Student: The target is a T9SS type A sorting domain-containing protein from Flavobacterium, with this sequence: MNRTQVNTNFYTIYPNPSNNIVNIDLKDQENQPEKRATITGELFDMMGQSKSKVEISNNKATFSVRGLNKGIYVLKIHINDKVESHQIAVE

The starting nanobody is: QVQLQESGGGLVQAGGSLRLSCAASGNTFSISLMGWYRQAPGKEREFVAAITSDGRTKYADSVKGRFTISRDNAKNTVYLQMNSLKPEDTAVYYCASNTGDYWGQGTQVTVSS

The predicted pose of the binder on its target:
Amino acid sequence: MNRTQVNTNFYTIYPNPSNNIVNIDLKDQENQPEKRATITGELFDMMGQSKSKVEISNNKATFSVRGLNKGIYVLKIHINDKVESHQIAVE
Amino acid sequence: QVQLQESGGGLVQAGGSLRLSCAASGNTFSISLMGWYRQAPGKEREFVAAITSDGRTKYADSVKGRFTISRDNAKNTVYLQMNSLKPEDTAVYYCASNTGDYWGQGTQVTVSS
């Protein structure tokens, strides 16, 4: 089953690059996902291996990249059946 | 809505070369990472190579030094140059965006001994 890709990202991700904590925050108060949506984040390395999972509550979450190898990762934010993806650099 | 189309597969003798292409169309601004995976009959799909939008690369150990991934951002196309091919490289090769958000239909690569 193909997932519907979100055309406009809801979230901003910072700091990027990061060597410690990454924040997920709502980018624009006027552009929010459905209030009852189940929203989760999952961080993948370039080989597609999952390294971290987090639930996003009230349009906010944090997670740690401490201990991960330096490099590029993809953060996938699942909003019900839709996905929003972000490139994250770990230093 | 992203569509991925692979091309360039075929039959080649061991030691030979092939170049695979993956053209992306649709909402390509959402693509941060493009990659190649392969699946041989009876085996699980495995990672081959990936490249970020800014050109950083990663390779599976089994293909390092033989395969090169590159991209042409103006054409929204990613390439996999496969040199020194071995029968063990025989597989269907799939292009994927962002570690699997979208997949191409696959292109067969067959390396004869």

Tutor: All the structures and binding effects here are computed, and only experiments could confirm them.

Student: Numbering each chain sequentially, what does T99D in the binder's CDR3 do?

Tutor: Computed binding goes down sharply. Thr99 rests against the target's Gly48 and hydrogen-bonds to its Lys76 through both backbone and side chain. With Asp99, no reliable binding pose emerges. An acid near a lysine might look attractive, but partly burying the charge may cost more than it returns. The starting design remains the baseline.

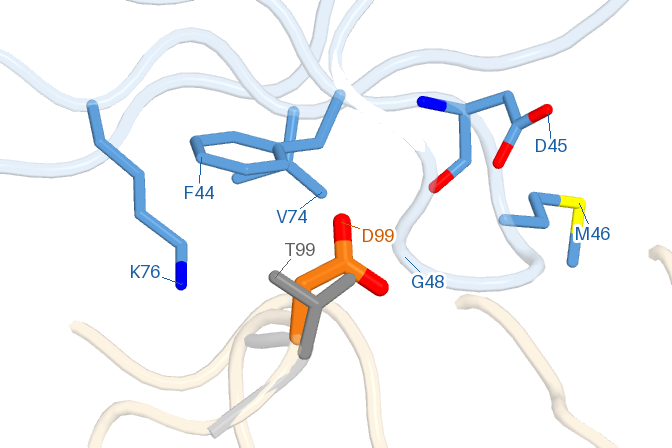
T99D laid onto the earlier pose, with the old side chain gray, the new one orange, and target residues including Gly48 and Lys76 blue. Each close-up shows one of several predicted models, with close polar atoms joined by dashes; a bond that most other predictions lack is treated as absent in the text.

Student: What about T57K+G100R?

Tutor: The prediction is about level, so neither is kept. In CDR2, Lys57 only grazes the target's Met46, as threonine does. In CDR3, Arg100 brushes the target's Gly48 and Lys76, where glycine brushes only Lys76. The hydrogen bond to the target's Ser85 passes from binder Asp101 to Asn98, among other small adjustments, but neither new charge finds a firm partner.

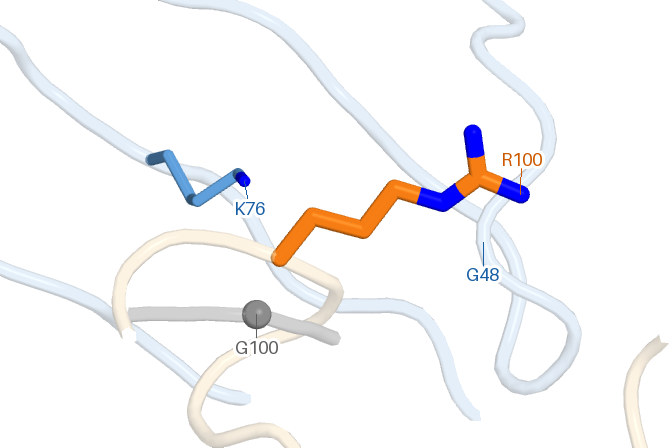
G100R beside the target's Gly48 and Lys76.

Student: And T99G, which removes the threonine's side chain?

Tutor: Computed binding hardly moves, and the baseline stays. Gly99 loses threonine's bonds to the target's Lys76 and only skims its Gly48, and the pose shifts. Binder Ser32 and Tyr37 gain hydrogen bonds to the target's Ser85 and Met47 backbone, respectively, while binder Phe47 and Asp101 lose some contact. These trades may offset each other.

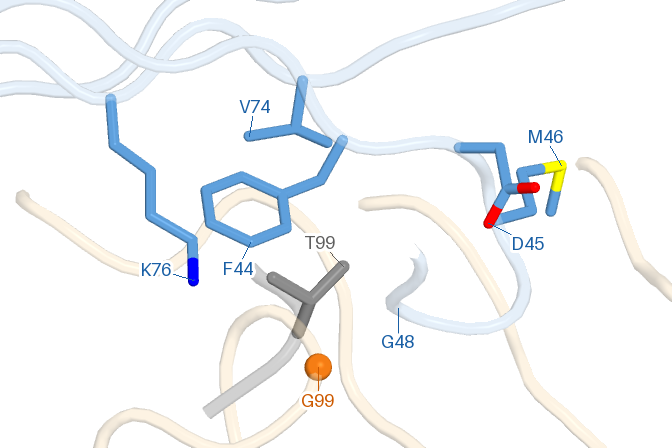
T99G near the target's Gly48, Val74 and Lys76.

Student: How does A50S+T99N fare?

Tutor: It comes out behind in the prediction and is dropped. In the baseline, Ala50 of CDR2 lightly touches the target's Met46, and Thr99 bonds to the target's Lys76. The new design cannot be placed with confidence, so its contacts offer no explanation, and either change could be responsible.

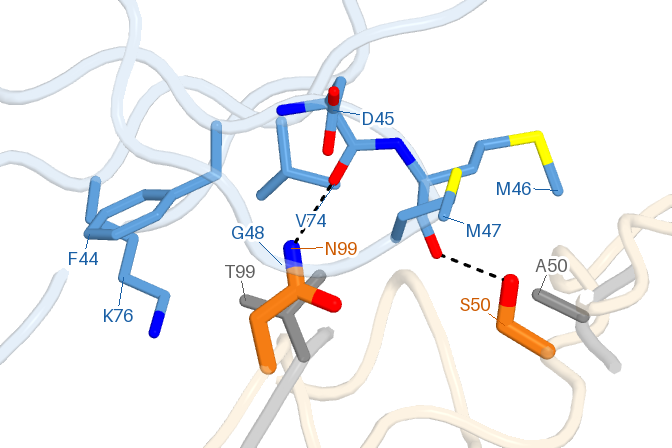
A50S+T99N with the target's Met46, Gly48 and Lys76.

Student: What happens with L33E+R56K?

Tutor: The modelled interaction gets much weaker, with no dependable pose, so the baseline holds. Leu33 in CDR1 lies against the target's Met46 and Val74, and Arg56 in CDR2 against its Ile72. Putting a carboxylate on that greasy surface is a plausible cause, though this design doesn't separate the two changes.

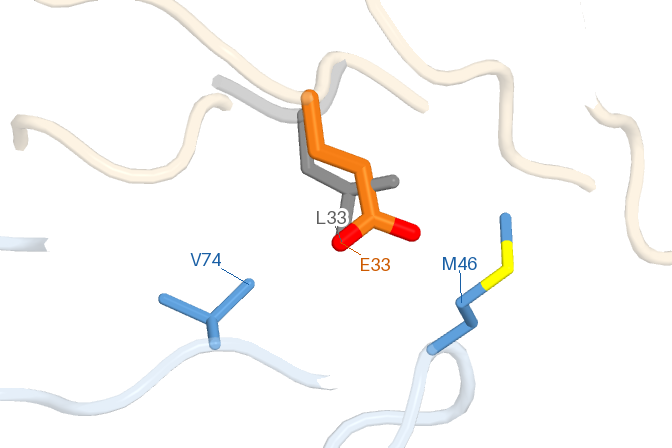
L33E laid onto the earlier pose, beside the target's Met46 and Val74.

Student: And R56L alone?

Tutor: It roughly ties by the score, and Arg56 stays. Leucine leans on the target's Ile72 as arginine does, although binder Phe47 loses its packing against the target's Met46. That suggests the hydrocarbon portion of the side chain is enough here.

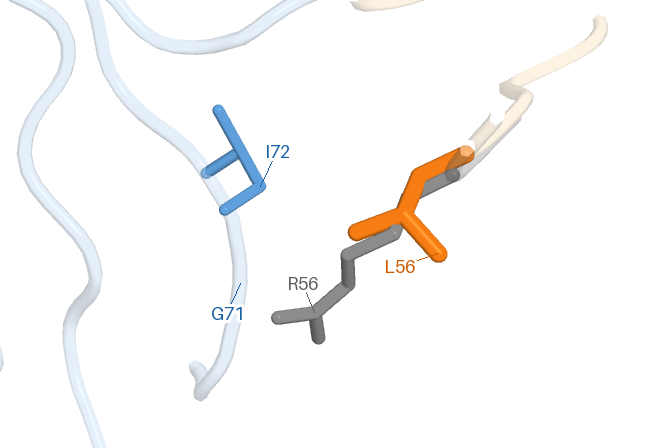
R56L next to the target's Gly71 and Ile72.

Student: What does T52S do in CDR2?

Tutor: It is predicted to boost binding greatly and becomes the baseline. Thr52 touches the target's Met46 and Ile72, whereas Ser52 keeps only Ile72. Its binder neighbour Ser53, however, now hydrogen-bonds to the target's Gln87 through backbone and side chain. Removing a methyl group probably lets the loop settle where those bonds can form.

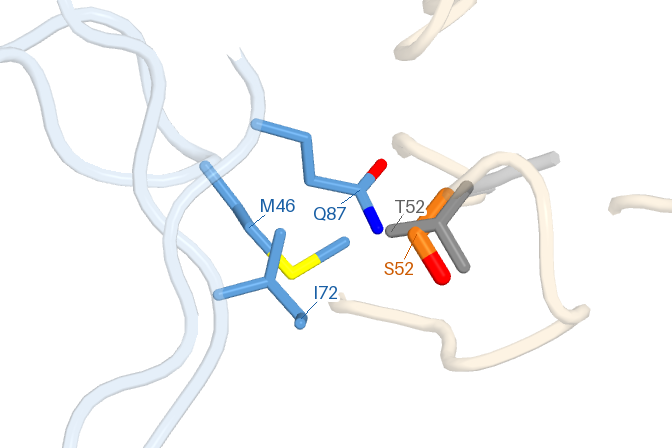
T52S with the target's Met46, Ile72 and Gln87.

Student: How about I31R in CDR1?

Tutor: That design is superior by the score, so Arg31 is carried forward with Ser52. Ile31 has no lasting contact with the target, and arginine only just reaches the target's Gln87. A charged side chain may suit an exposed position better, but the contacts don't really explain the gain.

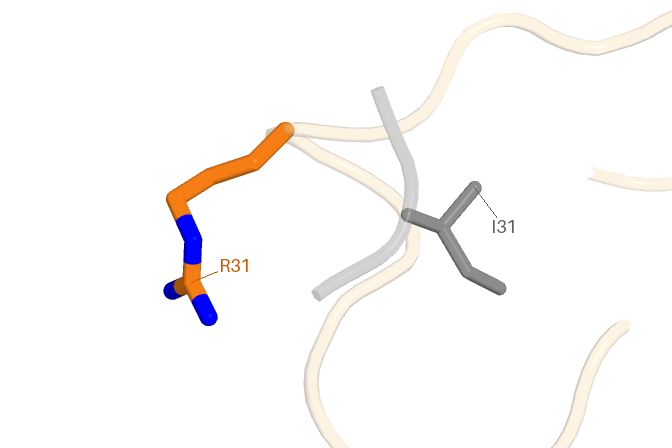
I31R, with the old binder laid onto the new pose and no target residue close enough to draw.

Student: What comes of L33I?

Tutor: Computed binding goes down, and Leu33 stays. Isoleucine keeps leucine's contacts with the target's Met46 and Val74 and adds its Ile72 and Gln87. Touching more residues need not mean fitting better: branching next to the backbone may be awkward here, although the contacts don't show that.

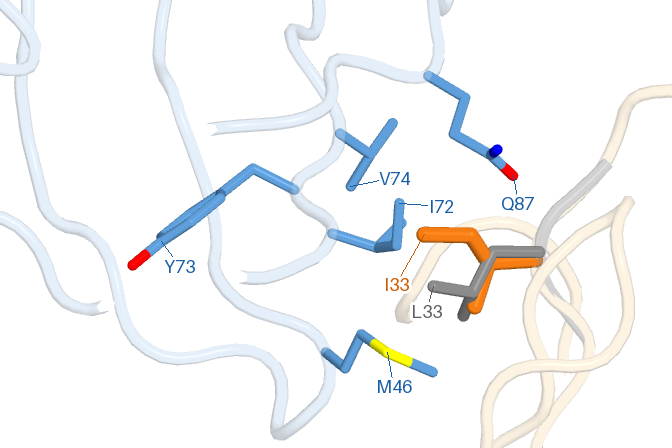
L33I among the target's Met46, Ile72, Val74 and Gln87.

Student: And S52Y?

Tutor: It falls far behind in the prediction and is discarded. Ser52 sits against the target's Ile72, while the tyrosine design has no convincing pose. Since serine also outscores threonine, the likely lesson is that this position has very little room.

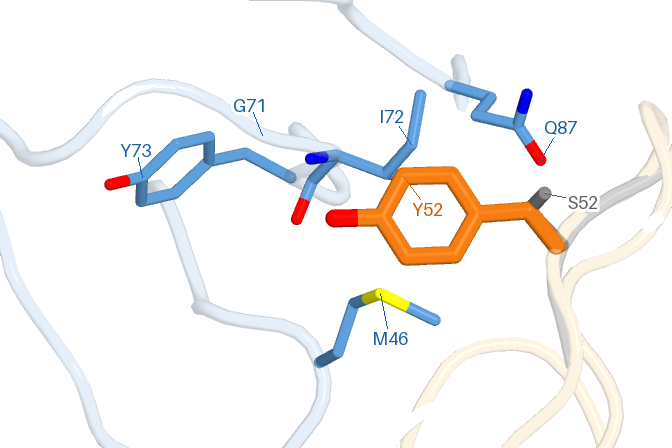
S52Y laid onto the earlier pose, near the target's Met46, Ile72 and Gln87.

Student: What does D101K do in CDR3?

Tutor: It is predicted to diminish binding severely, so Asp101 stays. The aspartate forms a salt bridge with the target's Lys76, hydrogen-bonds to its Ser85 and touches its Val83. With lysine, the binder finds no trustworthy placement, presumably because an attraction to Lys76 becomes a repulsion between positive charges.

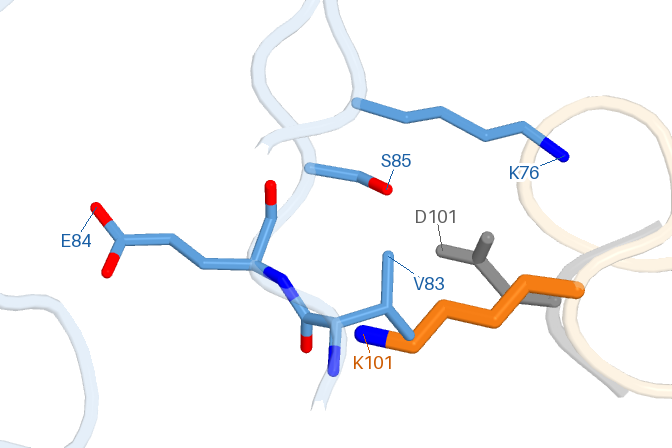
D101K laid onto the earlier pose, with the target's Lys76, Val83 and Ser85.

Student: What about S32N in CDR1?

Tutor: The modelled interaction is essentially unchanged, and the baseline keeps Ser32. Both serine and asparagine make only glancing contact with the target's Gln87, so exchanging these small polar groups seems to matter little.

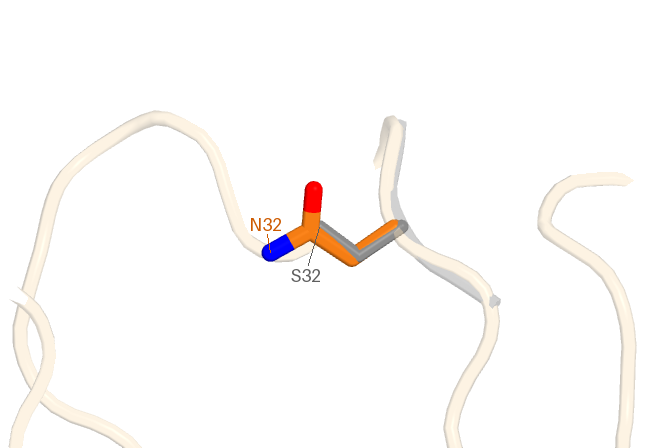
S32N, with no target residue near enough to draw.

Student: How does K58E+Y102L turn out?

Tutor: It comes out ahead in the prediction, and both changes join the baseline. In CDR2, Lys58 lies against the target's Met46 and Met47; Glu58 keeps Met46 and hydrogen-bonds to the backbone of the target's Ile72. In CDR3, Tyr102 has no stable contact by this stage, whereas Leu102 meets the target's Asn2.

The pose also shifts. Binder Thr28 gains a hydrogen bond to the target's Gln5, and binder Arg31 bonds to the target's backbone at Val6 and Asn7, while the binder's Ser52, Asn98 and Thr99 give up some packing. The gain may come from either change or from the rearrangement as a whole.

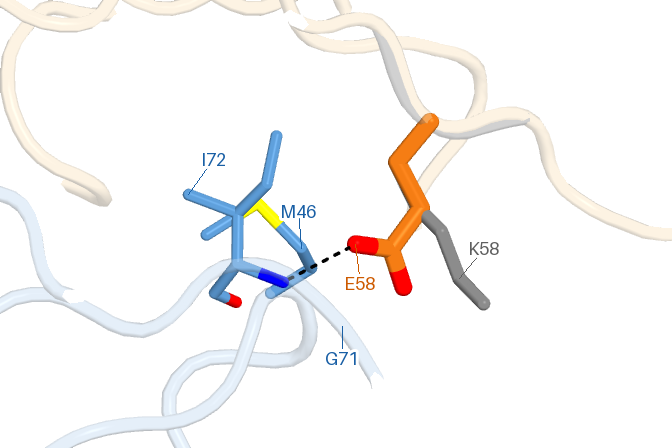
K58E, with the old binder laid onto the new pose, beside the target's Met46, Gly71 and Ile72.

Student: From there, what is the effect of D101Y?

Tutor: The modelled interaction gets far weaker, and Asp101 is retained. In the baseline, it pairs with the target's Lys76, hydrogen-bonds to its Ser85 and makes a backbone-to-backbone bond with its Arg3. The tyrosine design settles into no clear pose. A bulky, neutral ring cannot supply the salt bridge, and it may also crowd these polar partners.

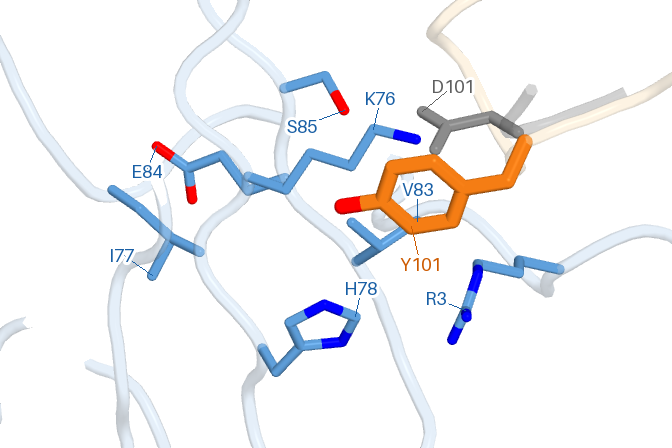
D101Y laid onto the earlier pose, with the target's Arg3, Lys76 and Ser85.

Student: What does E58G do?

Tutor: The design is inferior by the score, so Glu58 stays. Glycine loses the bond to the target's Ile72 backbone and scarcely reaches its Met46. Binder Arg31 also loses its bonds to the target's Val6 and Asn7, and new packing by the binder's Ala50, Ser52 and Asn98 apparently doesn't compensate. This supports a role for glutamate's side chain, though it doesn't compare it with lysine.

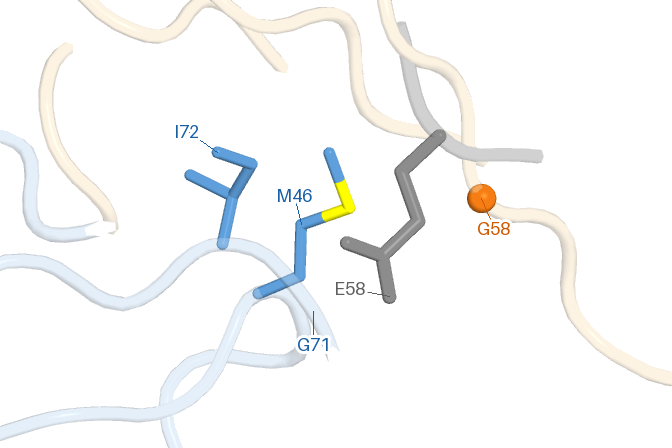
E58G beside the target's Met46, Gly71 and Ile72.

Student: How does L33K fare?

Tutor: Computed binding goes down steeply, and the change is dropped. In the current baseline, Leu33 nestles among the target's Met46, Ile72, Val74 and Gln87. With lysine, the binder's placement is uncertain. Lysine has a long hydrocarbon stem, but its charged tip would probably have to shed water to enter this mostly nonpolar patch, with no opposite charge to receive it.

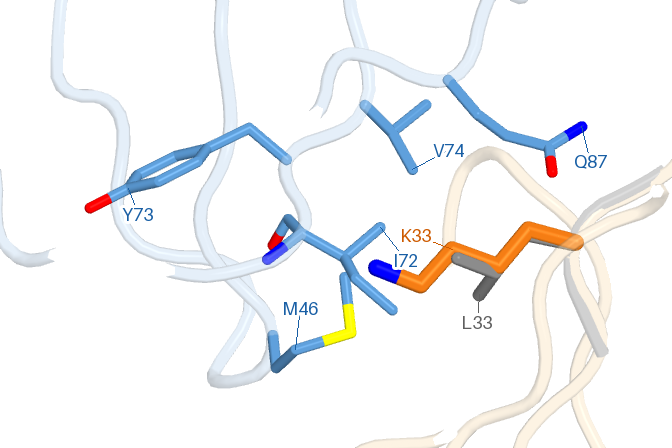
L33K laid onto the earlier pose, among the target's Met46, Ile72, Val74 and Gln87.

Student: And L33S, which is small and uncharged?

Tutor: It too is far inferior by the score, leaving Leu33 in place. No credible pose emerges, but serine is likely too short and polar to cover the target's Met46, Ile72 and Val74 as leucine does. Avoiding a charge therefore seems insufficient: the position appears to need hydrophobic bulk of a suitable shape.

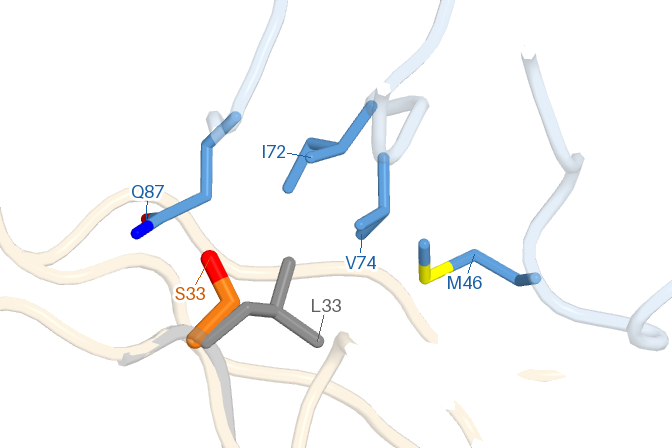
L33S laid onto the earlier pose, near the target's Met46, Ile72, Val74 and Gln87.

Student: What happens with T99Y+D101N?

Tutor: The pair is predicted to diminish binding greatly, and neither change is kept. Thr99 now lies against the target's Met46 and Val74. Tyr99 extends that contact to the target's Asp45, Ile72 and Tyr73 and bonds to the Ile72 backbone. Asn101 hydrogen-bonds to the target's Lys76 and Ser85, but lacks aspartate's salt bridge and its backbone bond to the target's Arg3. Binder Thr28 and Trp103 also lose their bonds to the target's Gln5 and Asn2, respectively.

Losing the negative charge would fit the other results at position 101, but the larger ring at 99 could also be responsible.

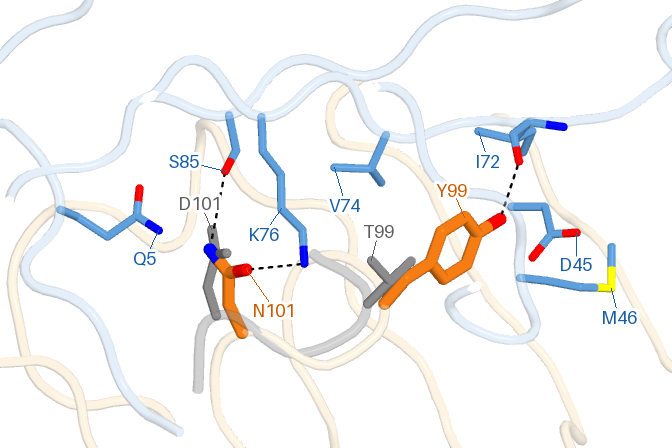
T99Y+D101N with the target's Met46, Ile72, Val74, Lys76 and Ser85.

Student: Which design is best overall?

Tutor: The one carrying I31R+T52S+K58E+Y102L. It comes out far ahead of the starting nanobody in the prediction, and its interface is modelled with confidence. Its sequence is: QVQLQESGGGLVQAGGSLRLSCAASGNTFSRSLMGWYRQAPGKEREFVAAISSDGRTEYADSVKGRFTISRDNAKNTVYLQMNSLKPEDTAVYYCASNTGDLWGQGTQVTVSS

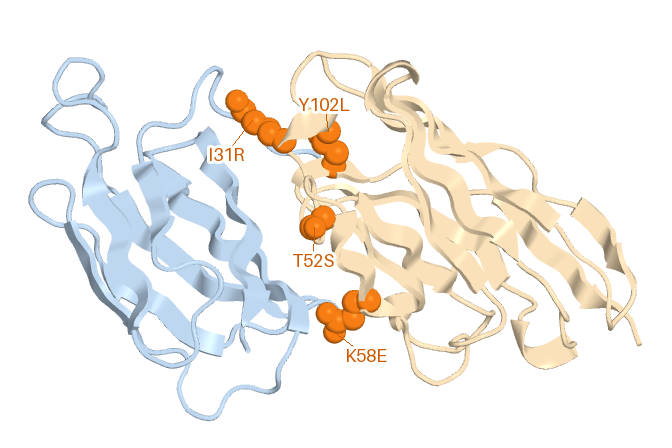
The whole final complex, with the target pale blue, the binder pale orange, and the side chains that differ from the start as orange spheres.

Student: So what does this target want from a binder?

Tutor: The predictions favor a hydrophobic core contact with polar anchors around it. At binder position 33, they favor leucine over the target's Met46, Ile72 and Val74; lysine and serine score far lower, and even isoleucine falls behind. Binder Phe47 and Thr99 help cover the same patch. At position 101, they favor aspartate facing the target's Lys76 and Ser85, and every design that replaces it scores much lower.

In CDR2, they favor a small serine at 52, apparently letting Ser53 bond to the target's Gln87, and glutamate at 58, which reaches the target's Ile72 backbone. Arg31 and Leu102 engage the target's N-terminal stretch, although the effect of Leu102 is never separated from that of Glu58. Binder positions 32, 56, 57 and 100 look more forgiving, each accepting a replacement with little predicted effect.

The things to avoid are charged or small polar residues at 33, bulk at 52, aspartate at 99, glycine at 58, and loss of the negative charge at 101. Extra contacts alone are no promise of stronger predicted binding.